Q: The target is a response regulator receiver domain-containing protein from Alphaproteobacteria, with this sequence: MSKVQSVAIVDDDIAIREALQDLLKSCGYRTQTFASAEEFLAGCHLGRIGCIILDIKMAGLSGIELQAELVSRDSAPPIIFLTSQFDASVRAAALAAGAIAFLEKPVDDEILLESLKSAMPG

The starting minibinder is: SDEEDSFSEEERERLVKEARKRFERALKEIVKKFGESPEVNKRLSSYEFYFIMLAKLVLRGKDSKKLYKKLMKFIDELEKL

This is the structural model for those sequences.
């Protein structure tokens, strides 16, 4: 099995996508970015995605709806939610559905990287 | 080769401190021009996240000249809004 897997970044905010891409590339990760859940579904190769960093509030499919879609396909990679709006019931549901972590923006880069290392042991 | 692409630690700290002053001024001008609203506040939070992330990367030292250029380009774009 190949060890070269990418981190997918799904967030409708270009500043967030660029920040995360820069951080992860500086740490040696390969990355792919997507501006929406629909773009991710159309363009991803799930077997090559080692982890998804996923926003919740997006136009079209939400991050929670994307999680549900991937779980229904029995093909969800590890998911780390990164959201600007915390909601305890949403967090509980996301974790119950198998999310690795549920983090609030702005997140400390050390916390994000620890979650990613847990999802993609190296 | 890393030294050719990087600032010294003292220089990185000074440059980031100066960049933060410009960044904070740019955010104040955005609020002055566009007002406060949930949409503006969300955008300001994203800008702050990106600034903090890039500033930390510059302070780490690896490729700091390239990353500082990217940070300053970001601030330049904010000042044009």
């Amino acid at each position: 099995m190949s060890k070269v897997q990418s981190v997918a970044i799904v967030d409708d905010d270009i500043a967030i996508r660029e920040a995360l891409q820069d951080l992860l590339k500086s740490c040696g990760y390969r990355t792919q970015t997507f501006a929406s859940a629909e773009e991710f579904l159309a363009g991803c190769h799930l077997g090559r995605i080692g982890c998804i960093i996923l926003d919740i509030k997006m136009a079209g499919l939400s991050g929670i709806e994307l999680q549900a879609e991937l779980v229904s396909r029995d093909s969800a990679p590890p998911i780390i939610f990164l959201t600007s709006q915390f909601d305890a019931s949403v967090r509980a549901a996301a974790l119950a559905a198998g999310a690795i972590a549920f983090l609030e923006k702005p997140v400390d880069d050390e916390i994000l990287l620890e979650s990613l290392k847990s999802a993609m042991p190296g | 080769s890393d030294e050719e692409d990087s600032f010294s630690e003292e220089e990185r700290e000074r440059l980031v401190k100066e960049a933060r002053k410009r960044f904070e001024r740019a955010l104040k001008e955005i609020v002055k021009k566009f007002g406060e609203s949930p949409e503006v506040n969300k955008r300001l939070s994203s800008y702050e996240f990106y600034f903090i992330m890039l500033a930390k990367l510059v302070l780490r030292g690896k490729d700091s000249k390239k990353l500082y250029k990217k940070l300053m380009k970001f601030i330049d774009e904010l000042e044009k809004l």

A: All structures and outcomes discussed here are a model's predictions, plausible but untested by experiment.

Q: The first round combines S45A, S46E and L67Y. On the binder's second helix, Ser46 hydrogen-bonds to target Asp13 and Ser45 has no lasting contact; neither does Leu67, on the third. What happens?

A: The predicted effect is strongly positive, and this becomes the working design. The binder shifts, and Glu46 forms a salt bridge with target Lys105 and a hydrogen bond with Ser84, despite lying near the negative Asp13. Tyr67 hydrogen-bonds to target Asp22, which binder Tyr50 releases, while Ala45 only grazes the target. The new polar pairings probably help, though no single substitution can take the credit.

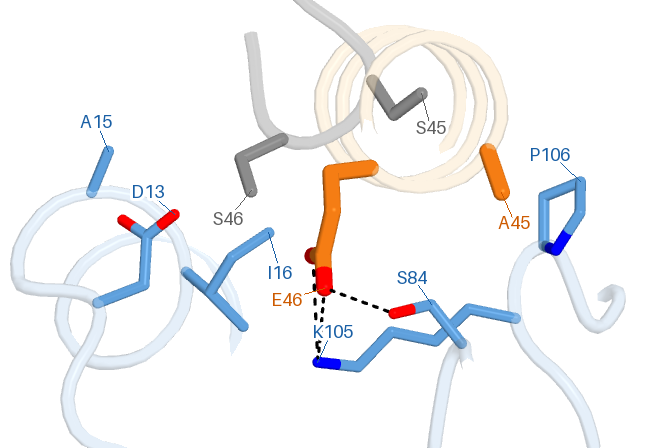
S46E and S45A near target Asp13, Ser84 and Lys105, with old side chains gray, new ones orange and target residues blue. Dashes in these pictures mark polar contacts in a single prediction; the text goes by what most predictions agree on, which may be fewer bonds.

Q: What about M53L? Met53, on the second helix, rests against target Ile16, Ala19 and Leu20.

A: The predicted effect is positive, so leucine is kept. It still touches target Ala19 and Leu20, while binder Tyr50 gains target Ile16 and binder Leu57 gains target Ala19. The shorter, branched side chain may let its neighbors settle against this nonpolar helix face.

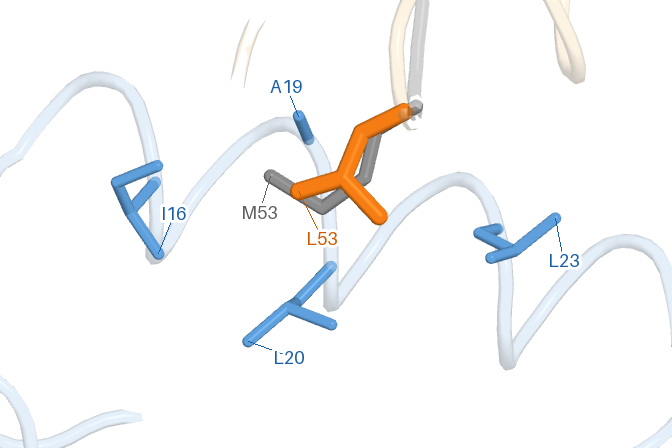
M53L beside target Ile16, Ala19, Leu20 and Leu23.

Q: E46A comes with L53M. Glu46 engages target Ser84 and Lys105, and Leu53 touches target Ala19 and Leu20. How does the pair fare?

A: Its predicted effect is strongly negative, and both are dropped. In a shifted pose, Ala46 touches only target Ile16, while Met53 meets target Ala19, Leu23 and Asp109. Losing glutamate's polar bonds probably adds to the cost of undoing the previous round.

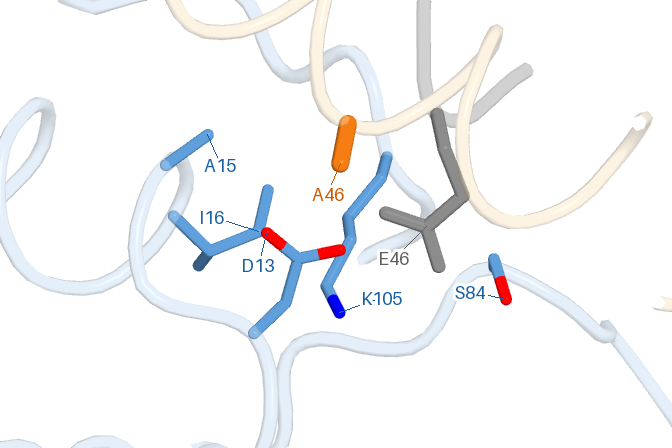
E46A with target Ile16, Ser84 and Lys105.

Q: Binder Leu57 lies against Ala19, Asp22 and Leu23 on the target helix. What does L57K do?

A: It has a large negative predicted effect, so leucine stays. Lysine merely brushes target Asp22 and Ser26, and binder Glu46 loses its hydrogen bond to target Ser84. A new salt bridge from binder Arg60 to target Asp109 apparently cannot replace the lost nonpolar packing.

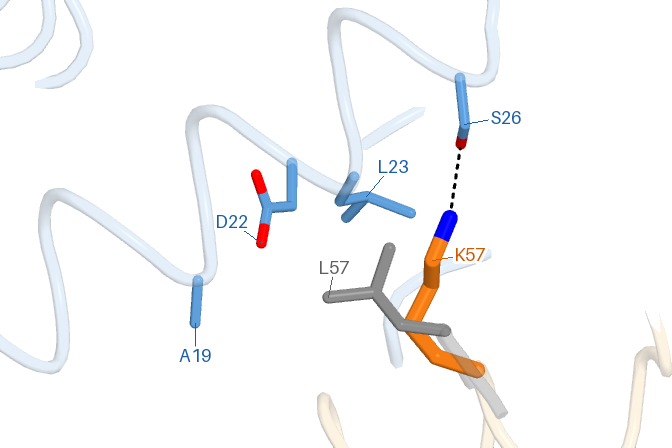
L57K near target Ala19, Asp22, Leu23 and Ser26.

Q: And E46S with Y50R? Glu46 pairs with target Lys105, while Tyr50 covers target Ala15, Ile16 and Ala19.

A: The prediction is strongly negative, leaving the working design unchanged. The binder moves, Ser46 hydrogen-bonds to target Asp13, and Arg50 forms a salt bridge with target Glu18. However, binder Glu48, Phe49 and Leu53 lose contact with target Pro106, Lys105 and Leu20, respectively. The new polar bonds seem to come at the expense of packing.

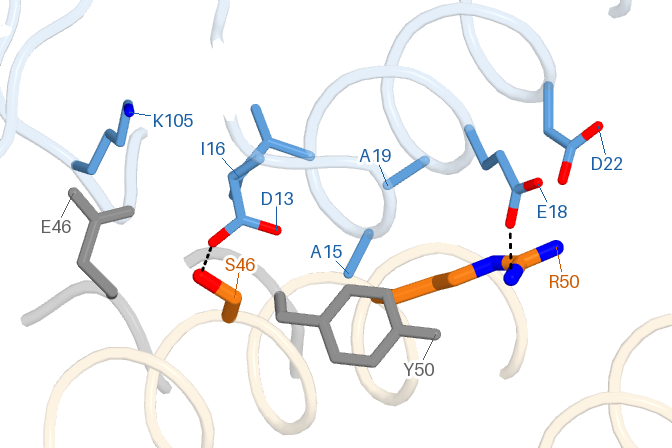
Y50R and E46S with target Asp13, Glu18 and Lys105.

Q: What if E46M alone replaces the glutamate that bonds to target Ser84 and Lys105?

A: The predicted effect is strongly negative, and glutamate remains. The model cannot place this variant reliably. Methionine has similar reach but no charge, suggesting that length alone is insufficient here.

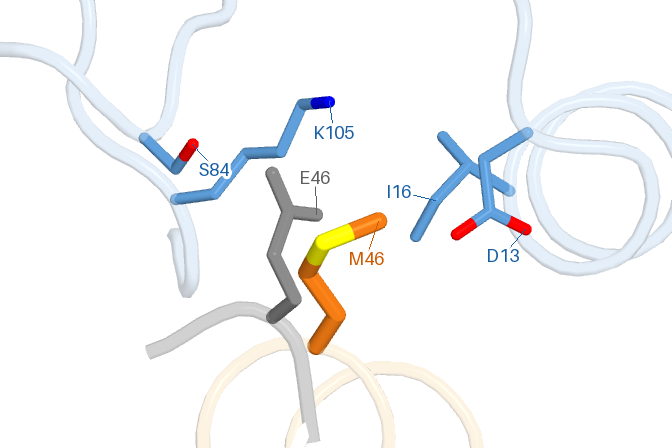
E46M beside target Asp13, Ile16, Ser84 and Lys105.

Q: The next round joins A45M, I52E and L57K. Ala45 and Ile52 skim the target around Pro106, and Leu57 sits against its Ala19, Asp22 and Leu23. What follows?

A: A strongly negative predicted effect, so none is kept. There is no dependable pose from which to read contacts. L57K was harmful alone and may be enough to explain this.

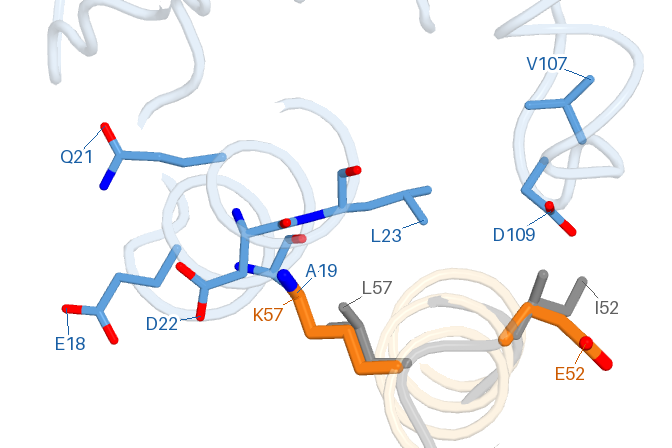
L57K and I52E overlaid on the earlier pose, near target Asp22, Leu23, Val107 and Asp109.

Q: How about K42A with K56R? Binder Lys42 touches target Gln85 and lies near the target's own Lys57; binder Lys56 forms a salt bridge with target Asp109.

A: Together they have a positive predicted effect and enter the working design. Ala42 still touches target Gln85 without placing two positive charges together. Arg56 pairs with both Asp109 and Glu110 of the target, and binder Ala45 settles against target Ser84 and Lys105. Reduced repulsion, arginine's broader charged group, or both could account for the gain.

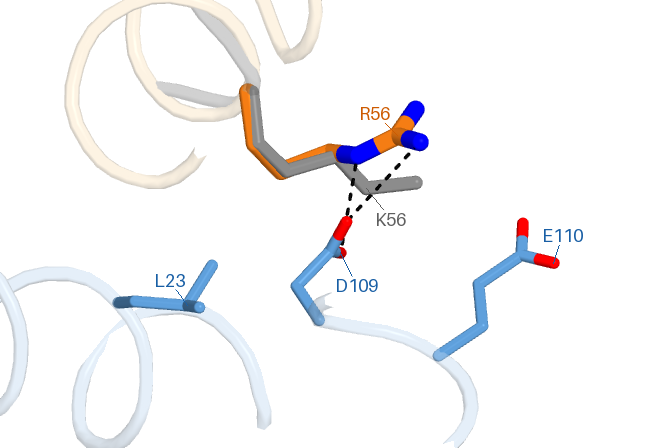
K56R with target Leu23, Asp109 and Glu110.

Q: Binder Ile52 now rests on target Pro106. What comes of I52M?

A: The predicted effect is about neutral, and isoleucine stays. Methionine touches target Asp109 instead, while binder Ala45 loses target Lys105 and binder Arg56 loses target Glu110. The gain and losses may roughly cancel.

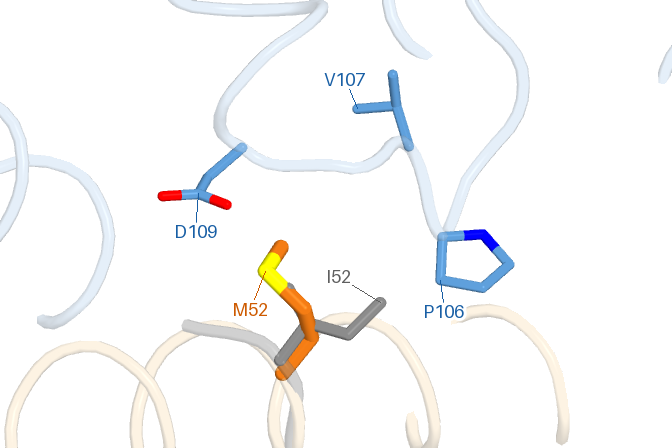
I52M near target Pro106, Val107 and Asp109.

Q: What does L57D do where leucine meets target Ala19, Asp22 and Leu23?

A: Its predicted effect is strongly negative, and it is discarded. Aspartate gives up that packing and puts a negative charge beside target Asp22. Since either charge fares poorly here, the shared problem is probably the loss of leucine's nonpolar surface.

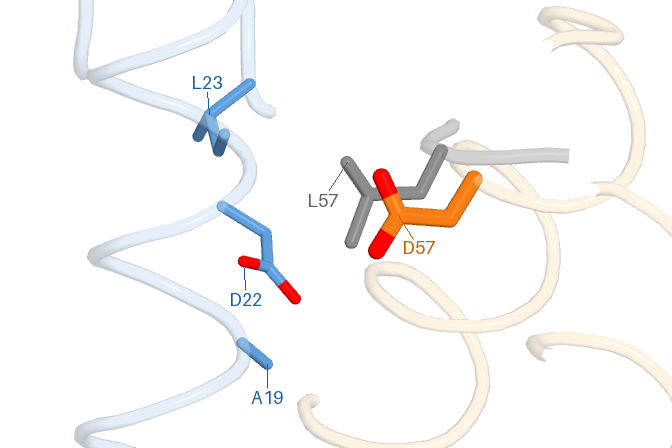
L57D beside target Ala19, Asp22 and Leu23.

Q: Binder Glu46 now touches target Ile16 as well as Ser84 and Lys105. How does E46I fare?

A: The prediction is strongly negative, with no trustworthy placement, so glutamate is retained. Isoleucine removes the like-charge proximity to target Asp13 and Asp55, but the salt bridge and hydrogen bond appear to matter more.

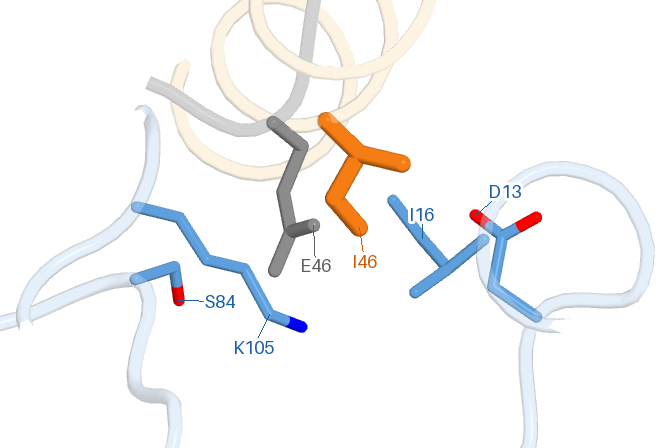
E46I with target Asp13, Ile16, Ser84 and Lys105.

Q: P38K and R43A alter second-helix residues that make no consistent target contact. What is the result?

A: Essentially no predicted change, and neither is carried forward. Lys38 only brushes target Gln85 and Ala43 still has no steady partner, so both probably lie too far out to matter much.

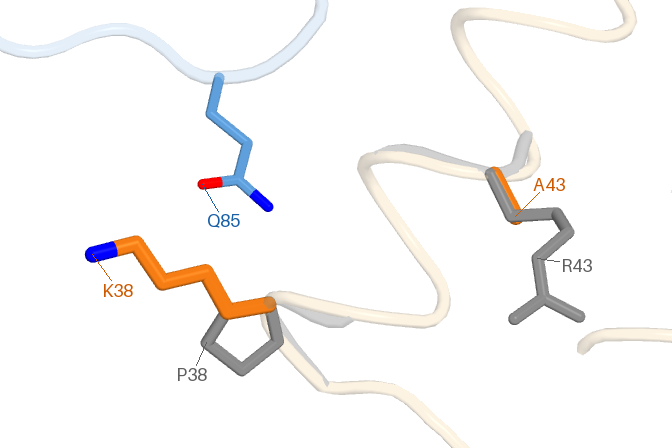
P38K and R43A with target Gln85.

Q: Consider S37N, F49K and R60D. Ser37 sits in a loop with no regular contact, Phe49 nestles among target Ile16, Leu82, Lys105, Pro106 and Val107, and Arg60 hydrogen-bonds to target Ser26. What happens?

A: The predicted effect is strongly negative, and the working design stands. No reliable complex emerges. Putting a charge into phenylalanine's largely nonpolar site is a plausible cause, though losing Arg60's bonds could contribute.

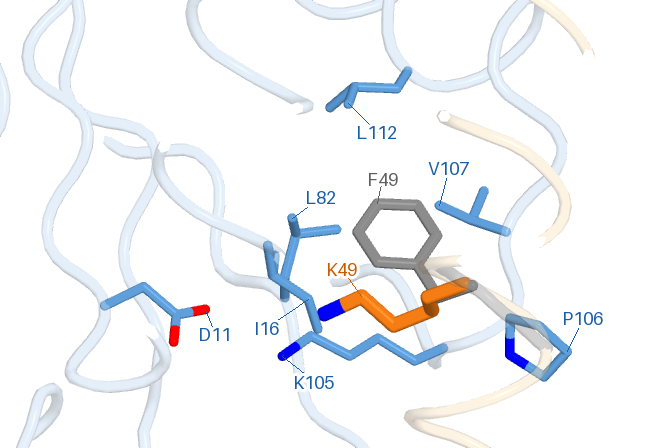
F49K overlaid on the earlier pose, among target Ile16, Leu82, Pro106 and Val107.

Q: Binder Glu48 leans on target Pro106. What about E48S?

A: This is roughly neutral in the prediction, so Glu48 stays. Serine touches the same proline, suggesting that the contact needs neither a charge nor a long side chain.

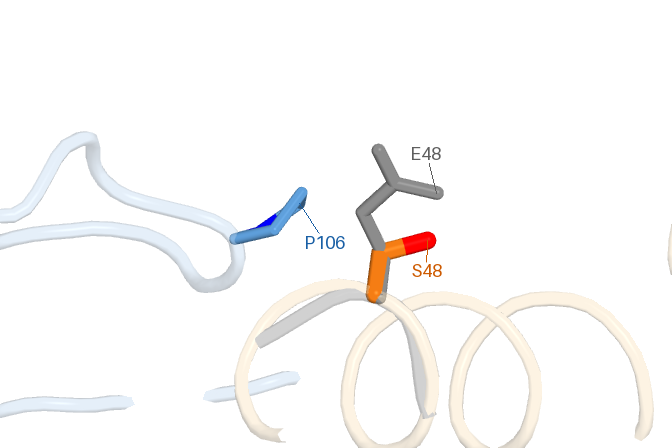
E48S beside target Pro106.

Q: A45I, L53K and R56W come together. Ala45 touches target Ser84 and Lys105, Leu53 meets target Ala19 and Leu20, and Arg56 pairs with target Asp109 and Glu110. How do they do?

A: Their predicted effect is strongly negative, and all are set aside. The binder's position becomes uncertain. Crowding at 45, a buried charge at 53 and lost salt bridges at 56 are all possible reasons.

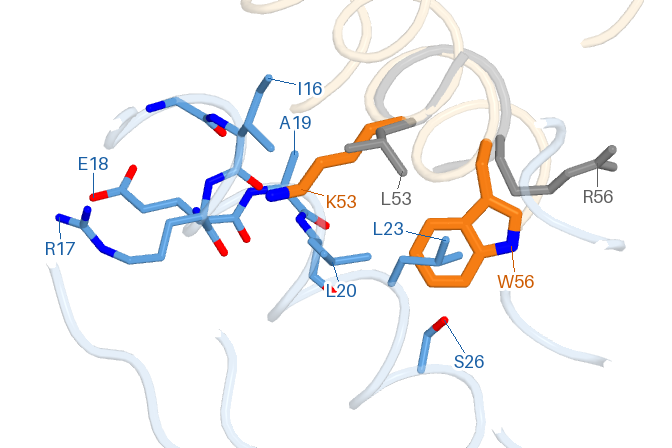
R56W and L53K overlaid on the earlier pose, near target Ala19, Leu20 and Leu23.

Q: What of E48L, F49A and Y67H? Glu48 touches target Pro106, Phe49 sits between target Ile16, Leu82 and the Pro106 loop, and Tyr67 hydrogen-bonds to target Asp22.

A: A large negative effect is predicted, and none is adopted. The model finds no convincing arrangement. Alanine would leave much of phenylalanine's site empty, but that cannot be separated from the other substitutions.

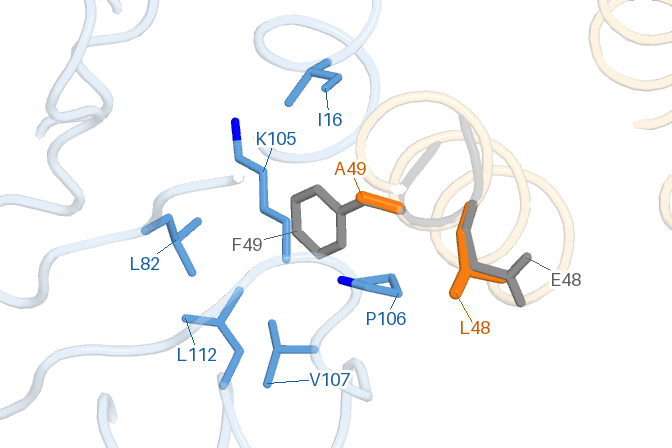
F49A and E48L overlaid on the earlier pose, with target Ile16, Leu82 and Pro106.

Q: And L53F, R56Y and R60Q? Leu53 contacts target Ala19 and Leu20, Arg56 bridges target Asp109 and Glu110, and Arg60 bonds to target Ser26.

A: The predicted effect is strongly negative, so these are dropped. The pose is too uncertain for contacts to explain why. The rings may be too bulky, and removing both arginines takes positive charge away from an acidic part of the target.

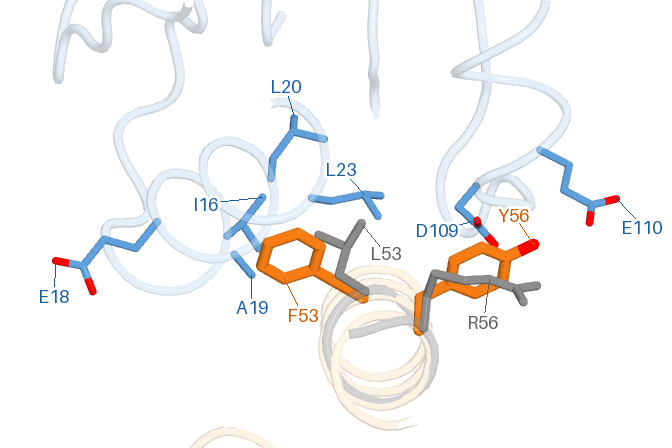
L53F and R56Y overlaid on the earlier pose, near target Ala19, Leu20, Asp109 and Glu110.

Q: Which design is best overall?

A: The one carrying K42A, S45A, S46E, M53L, K56R and L67Y. It is predicted to be far better than the start, with a confidently modelled interface: SDEEDSFSEEERERLVKEARKRFERALKEIVKKFGESPEVNARLAEYEFYFILLARLVLRGKDSKKYYKKLMKFIDELEKL

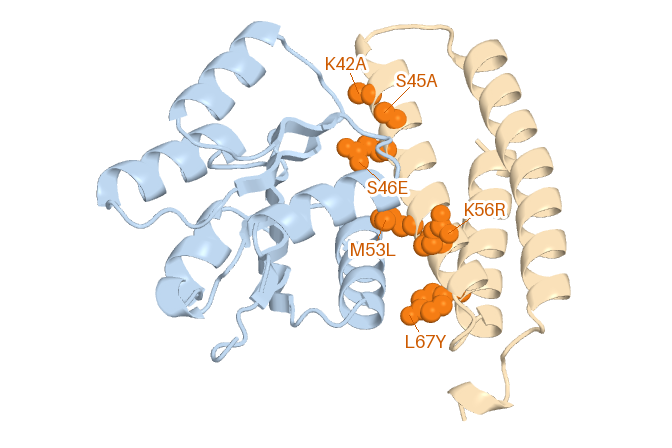
The whole final complex, with the target pale blue, the binder pale orange and side chains that differ from the start as orange spheres.

Q: What does this target want from a binder?

A: The predictions favor a helix with a nonpolar center and polar partners around it. Single substitutions give the clearest support to glutamate at 46, facing target Ser84 and Lys105, and to leucines at 53 and 57, against the target helix around Ala19.

Contacts and combined substitutions suggest the rest: aromatic rings at 49 and 50 around target Ile16, arginine at 56 for target Asp109 and Glu110, hydrogen-bond donors at 60 and 67 for target Ser26 and Asp22, and small residues at 42 and 45. Positions 38, 43, 48 and 52 tolerate the changes tried.

The predictions disfavor a nonpolar residue at 46 and either charge at 57. Less certainly, they argue against shrinking or charging Phe49, and against a charge or a bulky ring at 53.